Q: The target is a DUF2564 family protein from Bacillaceae, with this sequence: MTRPSEERYGYNELKQVEMAIKSAEHMVGQATRSMDEGQLQAATQALEDAKKQYYDAFSHQTGVDQAFFEFSSELIDKLSHQLDEARD

The starting antibody Fv, numbered sequentially along each chain, is: VH: QVQLVESGPGRVKPSQTLSLTCTVSGDSISSVGYEWNWIRQPAGKELEWIGRISYRETTRYNPSLKSRVTISVDRSKNEFSLTLNSVTAADTAVYFCGRQPIFGFIDYWGQGTLVTVSS VL: AIQMTQSPSTLSASVGDRVTITCRASQDINSNLAWYQQKPGKAPKLLIYDASRLASGVPTRFSGSGSGTEFTLTISSLQPDDFASYYCQQDVRRTTFGRGTKVEIK

Structure prediction before any mutation:
Amino acid sequence: MTRPSEERYGYNELKQVEMAIKSAEHMVGQATRSMDEGQLQAATQALEDAKKQYYDAFSHQTGVDQAFFEFSSELIDKLSHQLDEARD
Amino acid sequence: QVQLVESGPGRVKPSQTLSLTCTVSGDSISSVGYEWNWIRQPAGKELEWIGRISYRETTRYNPSLKSRVTISVDRSKNEFSLTLNSVTAADTAVYFCGRQPIFGFIDYWGQGTLVTVSS
Amino acid sequence: AIQMTQSPSTLSASVGDRVTITCRASQDINSNLAWYQQKPGKAPKLLIYDASRLASGVPTRFSGSGSGTEFTLTISSLQPDDFASYYCQQDVRRTTFGRGTKVEIK
Repeated sequence: MTRPSEERYGYNELKQVEMAIKSAEHMVGQATRSMDEGQLQAATQALEDAKKQYYDAFSHQTGVDQAFFEFSSELIDKLSHQLDEARD
Repeated sequence: QVQLVESGPGRVKPSQTLSLTCTVSGDSISSVGYEWNWIRQPAGKELEWIGRISYRETTRYNPSLKSRVTISVDRSKNEFSLTLNSVTAADTAVYFCGRQPIFGFIDYWGQGTLVTVSS
Repeated sequence: AIQMTQSPSTLSASVGDRVTITCRASQDINSNLAWYQQKPGKAPKLLIYDASRLASGVPTRFSGSGSGTEFTLTISSLQPDDFASYYCQQDVRRTTFGRGTKVEIK
């Protein structure tokens, strides 16, 4: 069911951040289970891509999506910490 | 206009604790999506990252300093602080504080404060 | 820890010269690289972030390029205000800075 108002400003940008985070989460999980260096590096790249998309979206935010940015930054930080521990 | 100002003693004796405060104006240290950094630079030498504290008070430290460093916030004063234990002459440097959008880079720096460690 | 190797350590140049400074990371950092300018007695100033994006208020004669492990900062036509030290920084894992490049008058 679609409505004309679903094309709100910034909607696609936030969705891209969400999708990038989900991709990074999946790749971190695979890499930390396998401990394969190639997979660890690929997970690092996916996480860096999610960080960039977060940063771009955050730079355009108007204050109405505070909860999204709080949750998203916490998840990215947790994934980053998991990778750091695996590669230490 | 965001401004950061470091304050603290200019001289600390060896084996004592260095304590510095960064006072933030034009922005809140509680604003979502920002991290607050301490960086130092010995005279004529390289920049060294000491650590950062997020708006959630999550900390990350330079591994080489981790055992001696604490970074904390005082939200009521809009300040964040550095404590460095057991200082030696090697800790003599100009100390900077800096604001960083999370996953970004330091976009505002304080002017720096010289801390000399000497008897 | 990710090491940042910056070269040259010192560079002598004249006003109007094209200046190129390089920074090499010990492992792939994607585009997570910033360039800072620092003049004596002053705080660093952000020039370039995300490897190639110009920070607000920075003259267009500054540009950055690279990804992965090799990065460059270019000053297309050196001005008197550009004699300074330049530092690269990564923030993929536990922030590290390059050792700096001092750009001196020839």

Where does it sit?

A: On a largely helical, acid-rich surface running from the target's Gln41 to Asp88, which includes the aromatic residues Tyr54, Tyr55, Phe58 and Phe69. Every structure and binding effect here is computed rather than measured. Each step is compared with the template, the best design up to that point.

Q: What happens with heavy-chain Y55H and light-chain R93Y? In CDR-H2, Tyr55 hydrogen-bonds to the target's Ser73. In CDR-L3, Arg93 forms salt bridges with Asp84 and Asp88 but lies near Arg87.

A: The pair is computed to be favorable and becomes the template. His55 hydrogen-bonds to the target's Glu70, while Tyr93 rests against Asp84 and Arg87 and hydrogen-bonds to Asp88. Relief of arginine-arginine repulsion may help, though neither mutation is tested alone.

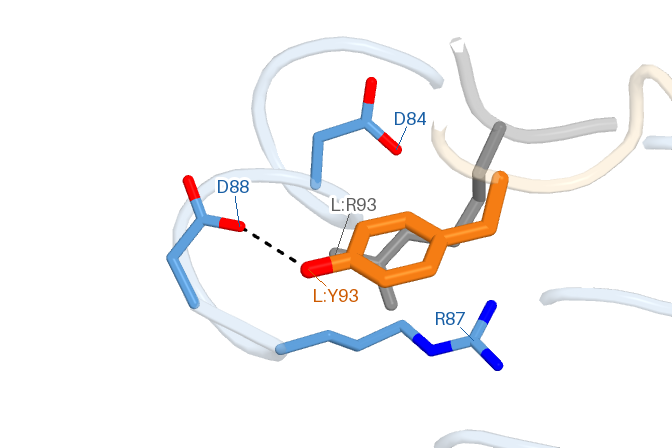
Light-chain R93Y beside target Asp84, Arg87 and Asp88, with the old side chain gray, the new one orange and target residues blue. Throughout, dashed lines are the polar contacts of just the one model drawn; the text counts only contacts that most of the models share.

Q: Next come light-chain Y93F, at that same tyrosine, and heavy-chain R60T. In CDR-H2, Arg60 bonds to the target's Asp77 backbone, Ser80 and Asp84.

A: These are expected to reduce affinity. Neither new residue keeps a steady contact. Threonine is probably too short, and phenylalanine lacks a hydroxyl to offer the target's Asp88.

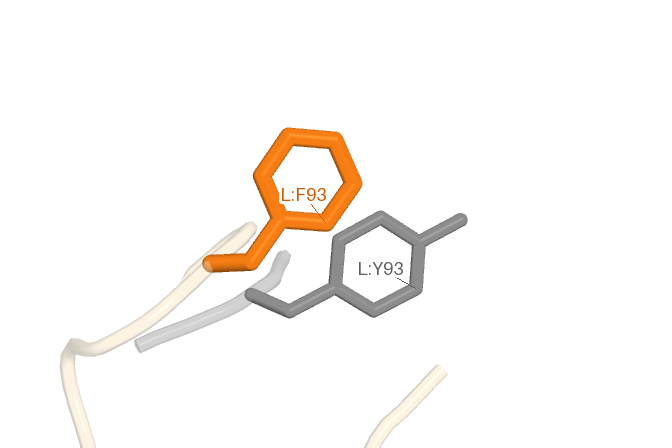
Light-chain Y93F, with the old binder overlaid on the new pose and no target residue near enough to draw.

Q: What about light-chain D28A and Y49V? In CDR-L1, Asp28 makes a backbone-mediated hydrogen bond with the target's Gln41, and framework Tyr49 lies against the target's Tyr55.

A: The step is predicted to be harmful. Ala28 loses contact, Val49 only grazes the target, and light-chain Asn30 loses its grip on Gln45 and Glu48. A loosened CDR-L1 may be the cost.

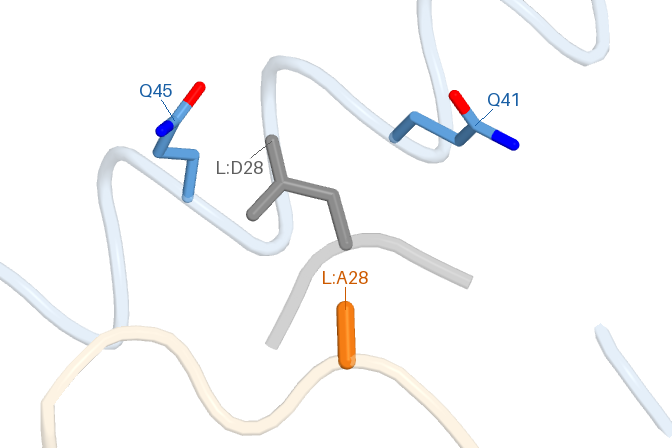
Light-chain D28A with target Gln41 and Gln45.

Q: And heavy-chain E35K with G104R? Glu35 in CDR-H1 sits near the target's like-charged Asp77, and Gly104 in CDR-H3 just brushes the target's Tyr55.

A: Together they are predicted to be advantageous, and both enter the template. Lys35 forms a salt bridge with Asp77, while Arg104 forms one with Glu48 and leans on Lys52. Replacing repulsion with attraction plausibly suits this acidic surface.

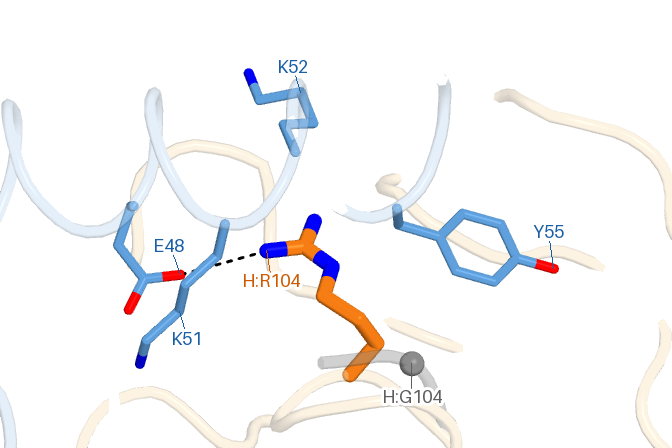
Heavy-chain G104R with target Glu48, Lys51, Lys52 and Tyr55.

Q: How do light-chain D28Y and R94E fare? Asp28 now hydrogen-bonds to the target's Gln45, and Arg94 in CDR-L3 pairs with Asp88.

A: They are computed to be unfavorable. Tyr28 lies against the target's Gln41, Glu94 sits near Asp84, and light-chain Tyr93 loses its hydrogen bond. Trading a salt bridge for neighboring negative charges is a likely contributor.

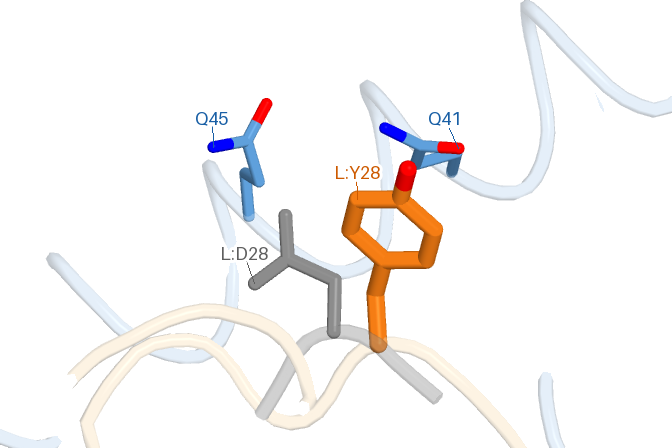
Light-chain D28Y with target Gln41 and Gln45.

Q: Consider heavy-chain H55E and light-chain Q27S. His55 by now only skims the target's Glu70, and Gln27 in CDR-L1 has no steady contact.

A: The pair is predicted to be tolerated, without improvement, so the template stays. Neither replacement engages the target, and little was there to lose at either position. Heavy-chain Lys35 also loses its salt bridge, suggesting that bond is not indispensable.

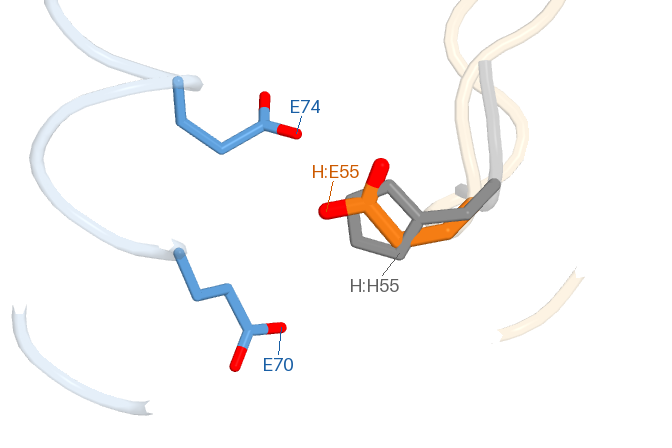
Heavy-chain H55E with target Glu70 and Glu74.

Q: What of heavy-chain R56Y and R60Q, both in CDR-H2? Arg56 pairs with the target's Glu70 and Glu74, while Arg60 pairs with Asp77 and touches His81.

A: Predicted binding is about the same, and neither is kept. Tyr56 hydrogen-bonds to the target's Ser73 backbone and contacts Glu74, and Gln60 hydrogen-bonds to Asp84. Neutral polar contacts can apparently replace these salt bridges.

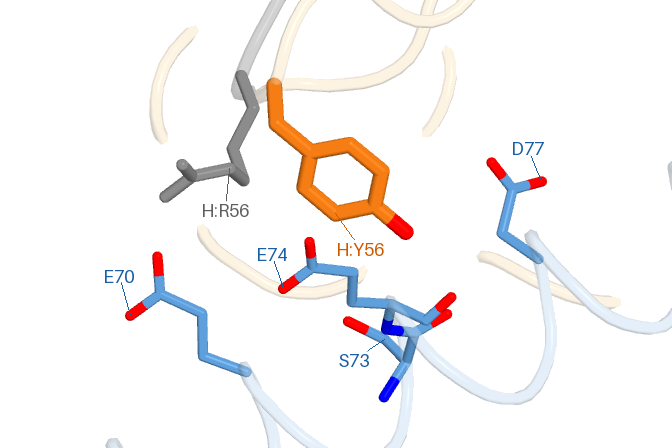
Heavy-chain R56Y with target Glu70, Ser73, Glu74 and Asp77.

Q: In CDR-H3, what do heavy-chain P101A and F103W do? Pro101 touches the target's Tyr55, and Phe103 nestles against Lys51, Ile76 and Asp77.

A: They are predicted to be harmless but bring no gain, leaving the template unchanged. Ala101 loses contact, while Trp103 adds the target's Tyr54 and Ser73 and hydrogen-bonds to Asp77. There seems to be room for a larger ring, though gains and losses may cancel.

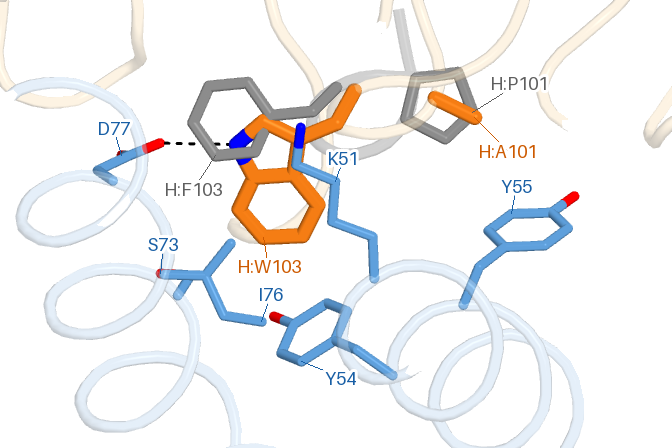
Heavy-chain F103W and P101A with target Lys51, Tyr54, Tyr55, Ser73, Ile76 and Asp77.

Q: In CDR-L1, light-chain Asp28 and Ser31 hydrogen-bond to the target's Gln45 and Lys52, respectively. What follows from D28E and S31A?

A: Affinity is expected to fall. Glu28 hardly reaches Gln41 and Gln45, Ala31 makes no steady contact, and light-chain Asn30 loses its bond to Asp49. The loop's hydrogen bonds may depend on side-chain length as well as polarity.

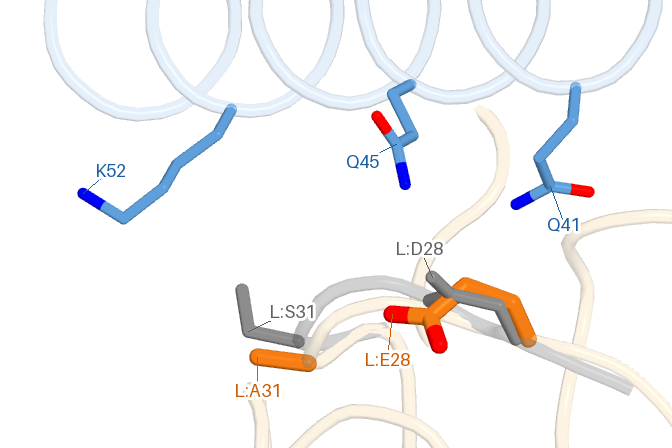
Light-chain D28E and S31A with target Gln41, Gln45 and Lys52.

Q: How about heavy-chain G33D with light-chain Y93R? Gly33 in CDR-H1 grazes the target's Tyr54 and Phe58, and Tyr93 contacts Asp84, Arg87 and Asp88.

A: This is predicted to be severely damaging. Arg93 regains its salt bridges but again faces the target's Arg87. Asp33 scarcely meets Phe58, and heavy-chain contacts with Tyr55, Phe58 and Phe69 of the target disappear. Both the repulsion and a charge beside aromatic rings could contribute.

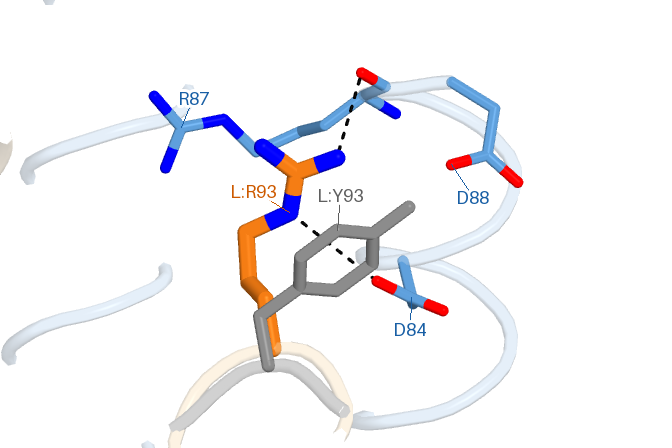
Light-chain Y93R with target Asp84, Arg87 and Asp88.

Q: Then heavy-chain R104S and light-chain Y49D? Arg104 engages the target's Glu48 and Lys52, and Tyr49 rests on the target's Tyr55.

A: The step is computed to be neutral, and the template stands. Asp49 makes no steady contact, but Ser104 and light-chain Arg53 now touch the target's Tyr55, perhaps compensating. Neither the Arg104 salt bridge nor the Tyr49 ring appears essential.

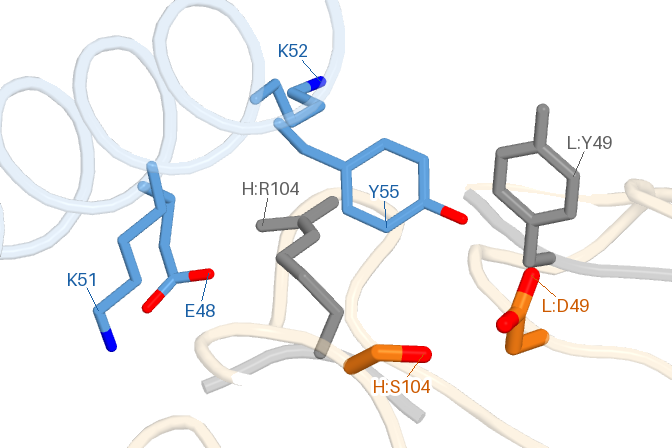
Heavy-chain R104S and light-chain Y49D with target Glu48, Lys51, Lys52 and Tyr55.

Q: What comes of heavy-chain I102R with light-chain D28E? Ile102 in CDR-H3 sits against the target's Tyr54 and Ser73, and Asp28 bonds to Gln45.

A: The combination is expected to reduce affinity sharply. Arg102 hydrogen-bonds to Tyr54 and touches Phe58, and Glu28 keeps a backbone-mediated bond with Gln45, so these contacts alone do not explain the drop. Other heavy-chain packing on the target's rings is lost, possibly because a bulky charge fits poorly there.

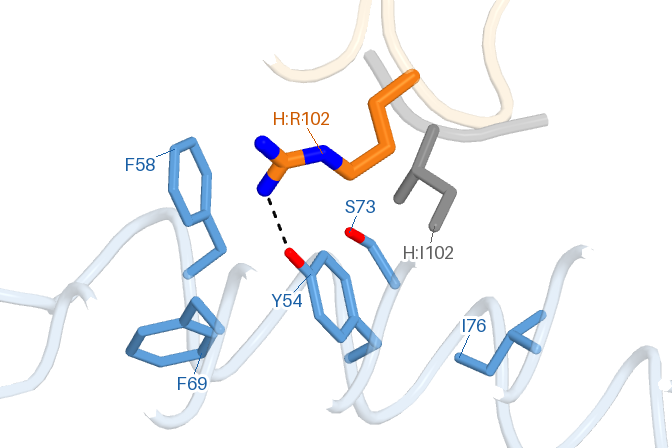
Heavy-chain I102R with target Tyr54, Phe58, Phe69, Ser73 and Ile76.

Q: And heavy-chain R56K with F103M? Arg56 pairs with the target's Glu70 and Glu74, and Phe103 contacts Lys51, Ile76 and Asp77.

A: Both together are predicted to be tolerated, with no advantage, and are not carried forward. Lys56 preserves the salt bridges, and Met103 lies against Ile76, Asp77 and Ser80. Hydrophobic bulk seems sufficient at 103, even without a ring.

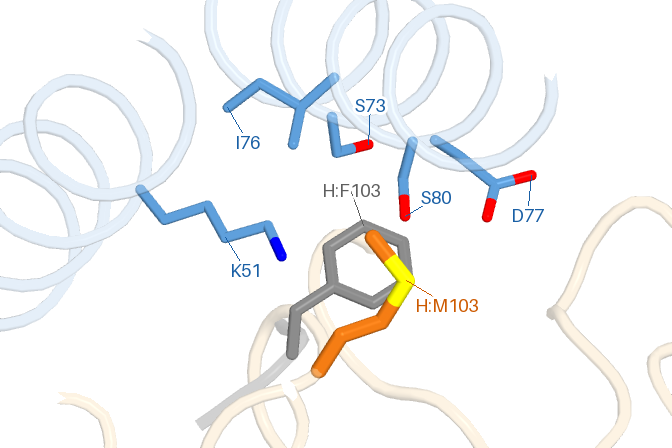
Heavy-chain F103M with target Lys51, Ser73, Ile76, Asp77 and Ser80.

Q: What about heavy-chain V32F and light-chain N30I? Val32 in CDR-H1 touches the target's Phe69 and Glu70. Asn30 in CDR-L1 hydrogen-bonds to Gln45, Asp49 and Lys52 and contacts Glu48.

A: The pair is predicted to be helpful and makes the new template. Phe32 extends to the target's Phe58, and Ile30 fits against Thr44, Gln45 and Glu48. Added nonpolar packing may outweigh the lost hydrogen bonds, though the credit cannot be divided.

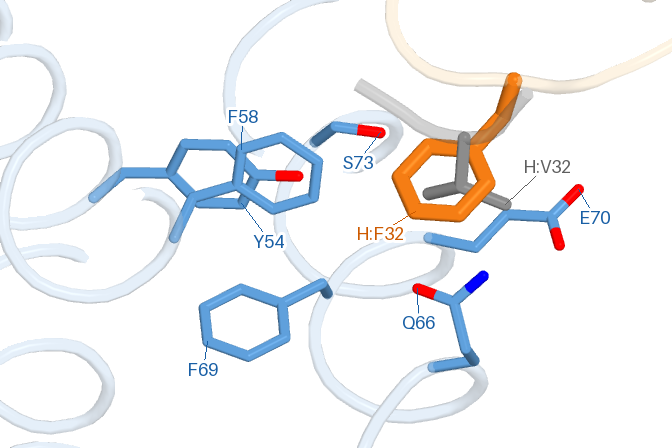
Heavy-chain V32F with target Tyr54, Phe58, Gln66, Phe69, Glu70 and Ser73.

Q: How do heavy-chain R104G and light-chain V92A compare? Arg104 now leans on the target's Tyr55, and Val92 in CDR-L3 on Glu48.

A: They are computed to be unfavorable. Gly104 only brushes Tyr55, and Ala92 makes faint contact with Glu48 and Asp84. Shrinking both residues probably leaves the interface less well filled.

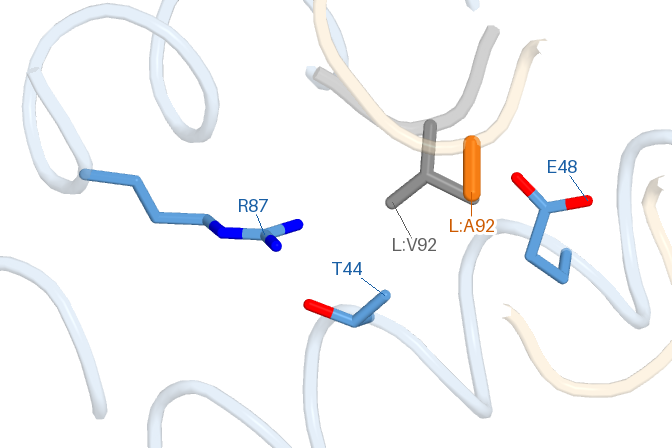
Light-chain V92A with target Thr44, Glu48 and Arg87.

Q: What is the effect of heavy-chain F32M and light-chain N32L? Phe32 covers the target's Phe58, Phe69 and Glu70, and Asn32 in CDR-L1 hydrogen-bonds to Glu48.

A: The step is predicted to be harmful. Met32 keeps those neighbors and adds Gln66, while Leu32 touches Glu48 but cannot hydrogen-bond to it. Light-chain Ser31 also loses its bond to Lys52. The missing polar contacts or the missing ring could be responsible.

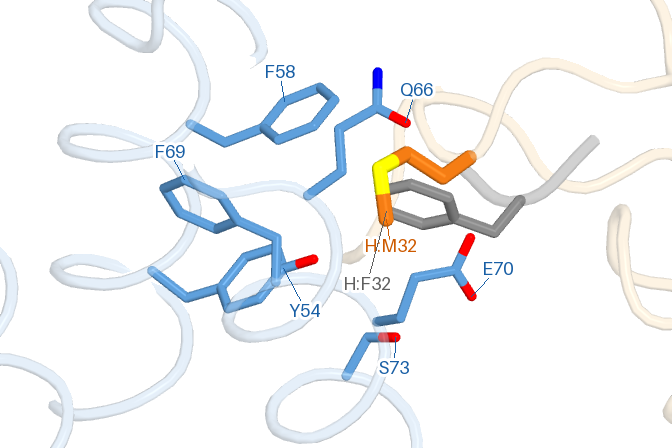
Heavy-chain F32M with target Tyr54, Phe58, Gln66, Phe69, Glu70 and Ser73.

Q: Which design is best overall?

A: The one carrying heavy-chain V32F, E35K, Y55H and G104R with light-chain N30I and R93Y. It is predicted to bind far better than the start, with a confidently modelled interface: VH: QVQLVESGPGRVKPSQTLSLTCTVSGDSISSFGYKWNWIRQPAGKELEWIGRISHRETTRYNPSLKSRVTISVDRSKNEFSLTLNSVTAADTAVYFCGRQPIFRFIDYWGQGTLVTVSS VL: AIQMTQSPSTLSASVGDRVTITCRASQDIISNLAWYQQKPGKAPKLLIYDASRLASGVPTRFSGSGSGTEFTLTISSLQPDDFASYYCQQDVYRTTFGRGTKVEIK

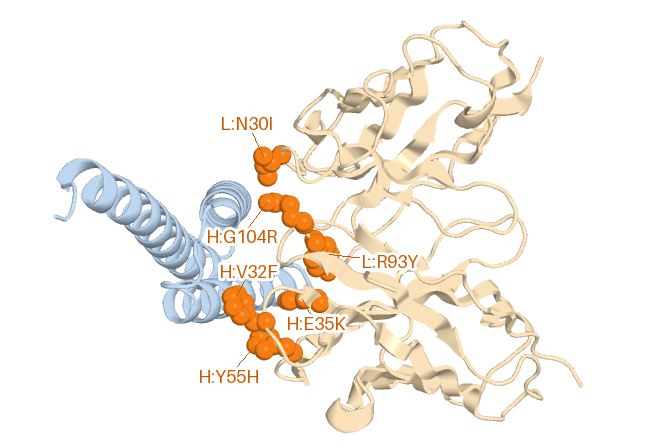
The final complex, with the target pale blue, the binder pale orange and side chains that differ from the start as orange spheres.

Q: So what does this target want from a binder?

A: Mutations came in pairs, so individual preferences remain inferences. On the heavy chain, the predictions favor hydrophobic packing: phenylalanine at 32 against the target's Phe58 and Phe69, isoleucine at 102, and a large hydrophobic residue at 103 by Ile76. Lysine at 35 suits the target's Asp77, while 55, 56, 60 and 104 accept some neutral or otherwise different polar residues.

On the light chain, they favor isoleucine at 30 and valine at 92 around the target's Glu48, with Asp28, Ser31 and Asn32 supplying hydrogen bonds. Tyrosine at 93 and arginine at 94 engage the target's Asp88.

They argue against charges at heavy-chain 33 or 102 beside the aromatic patch, arginine at light-chain 93 near the target's Arg87, an acid at light-chain 94, and replacing light-chain Asp28.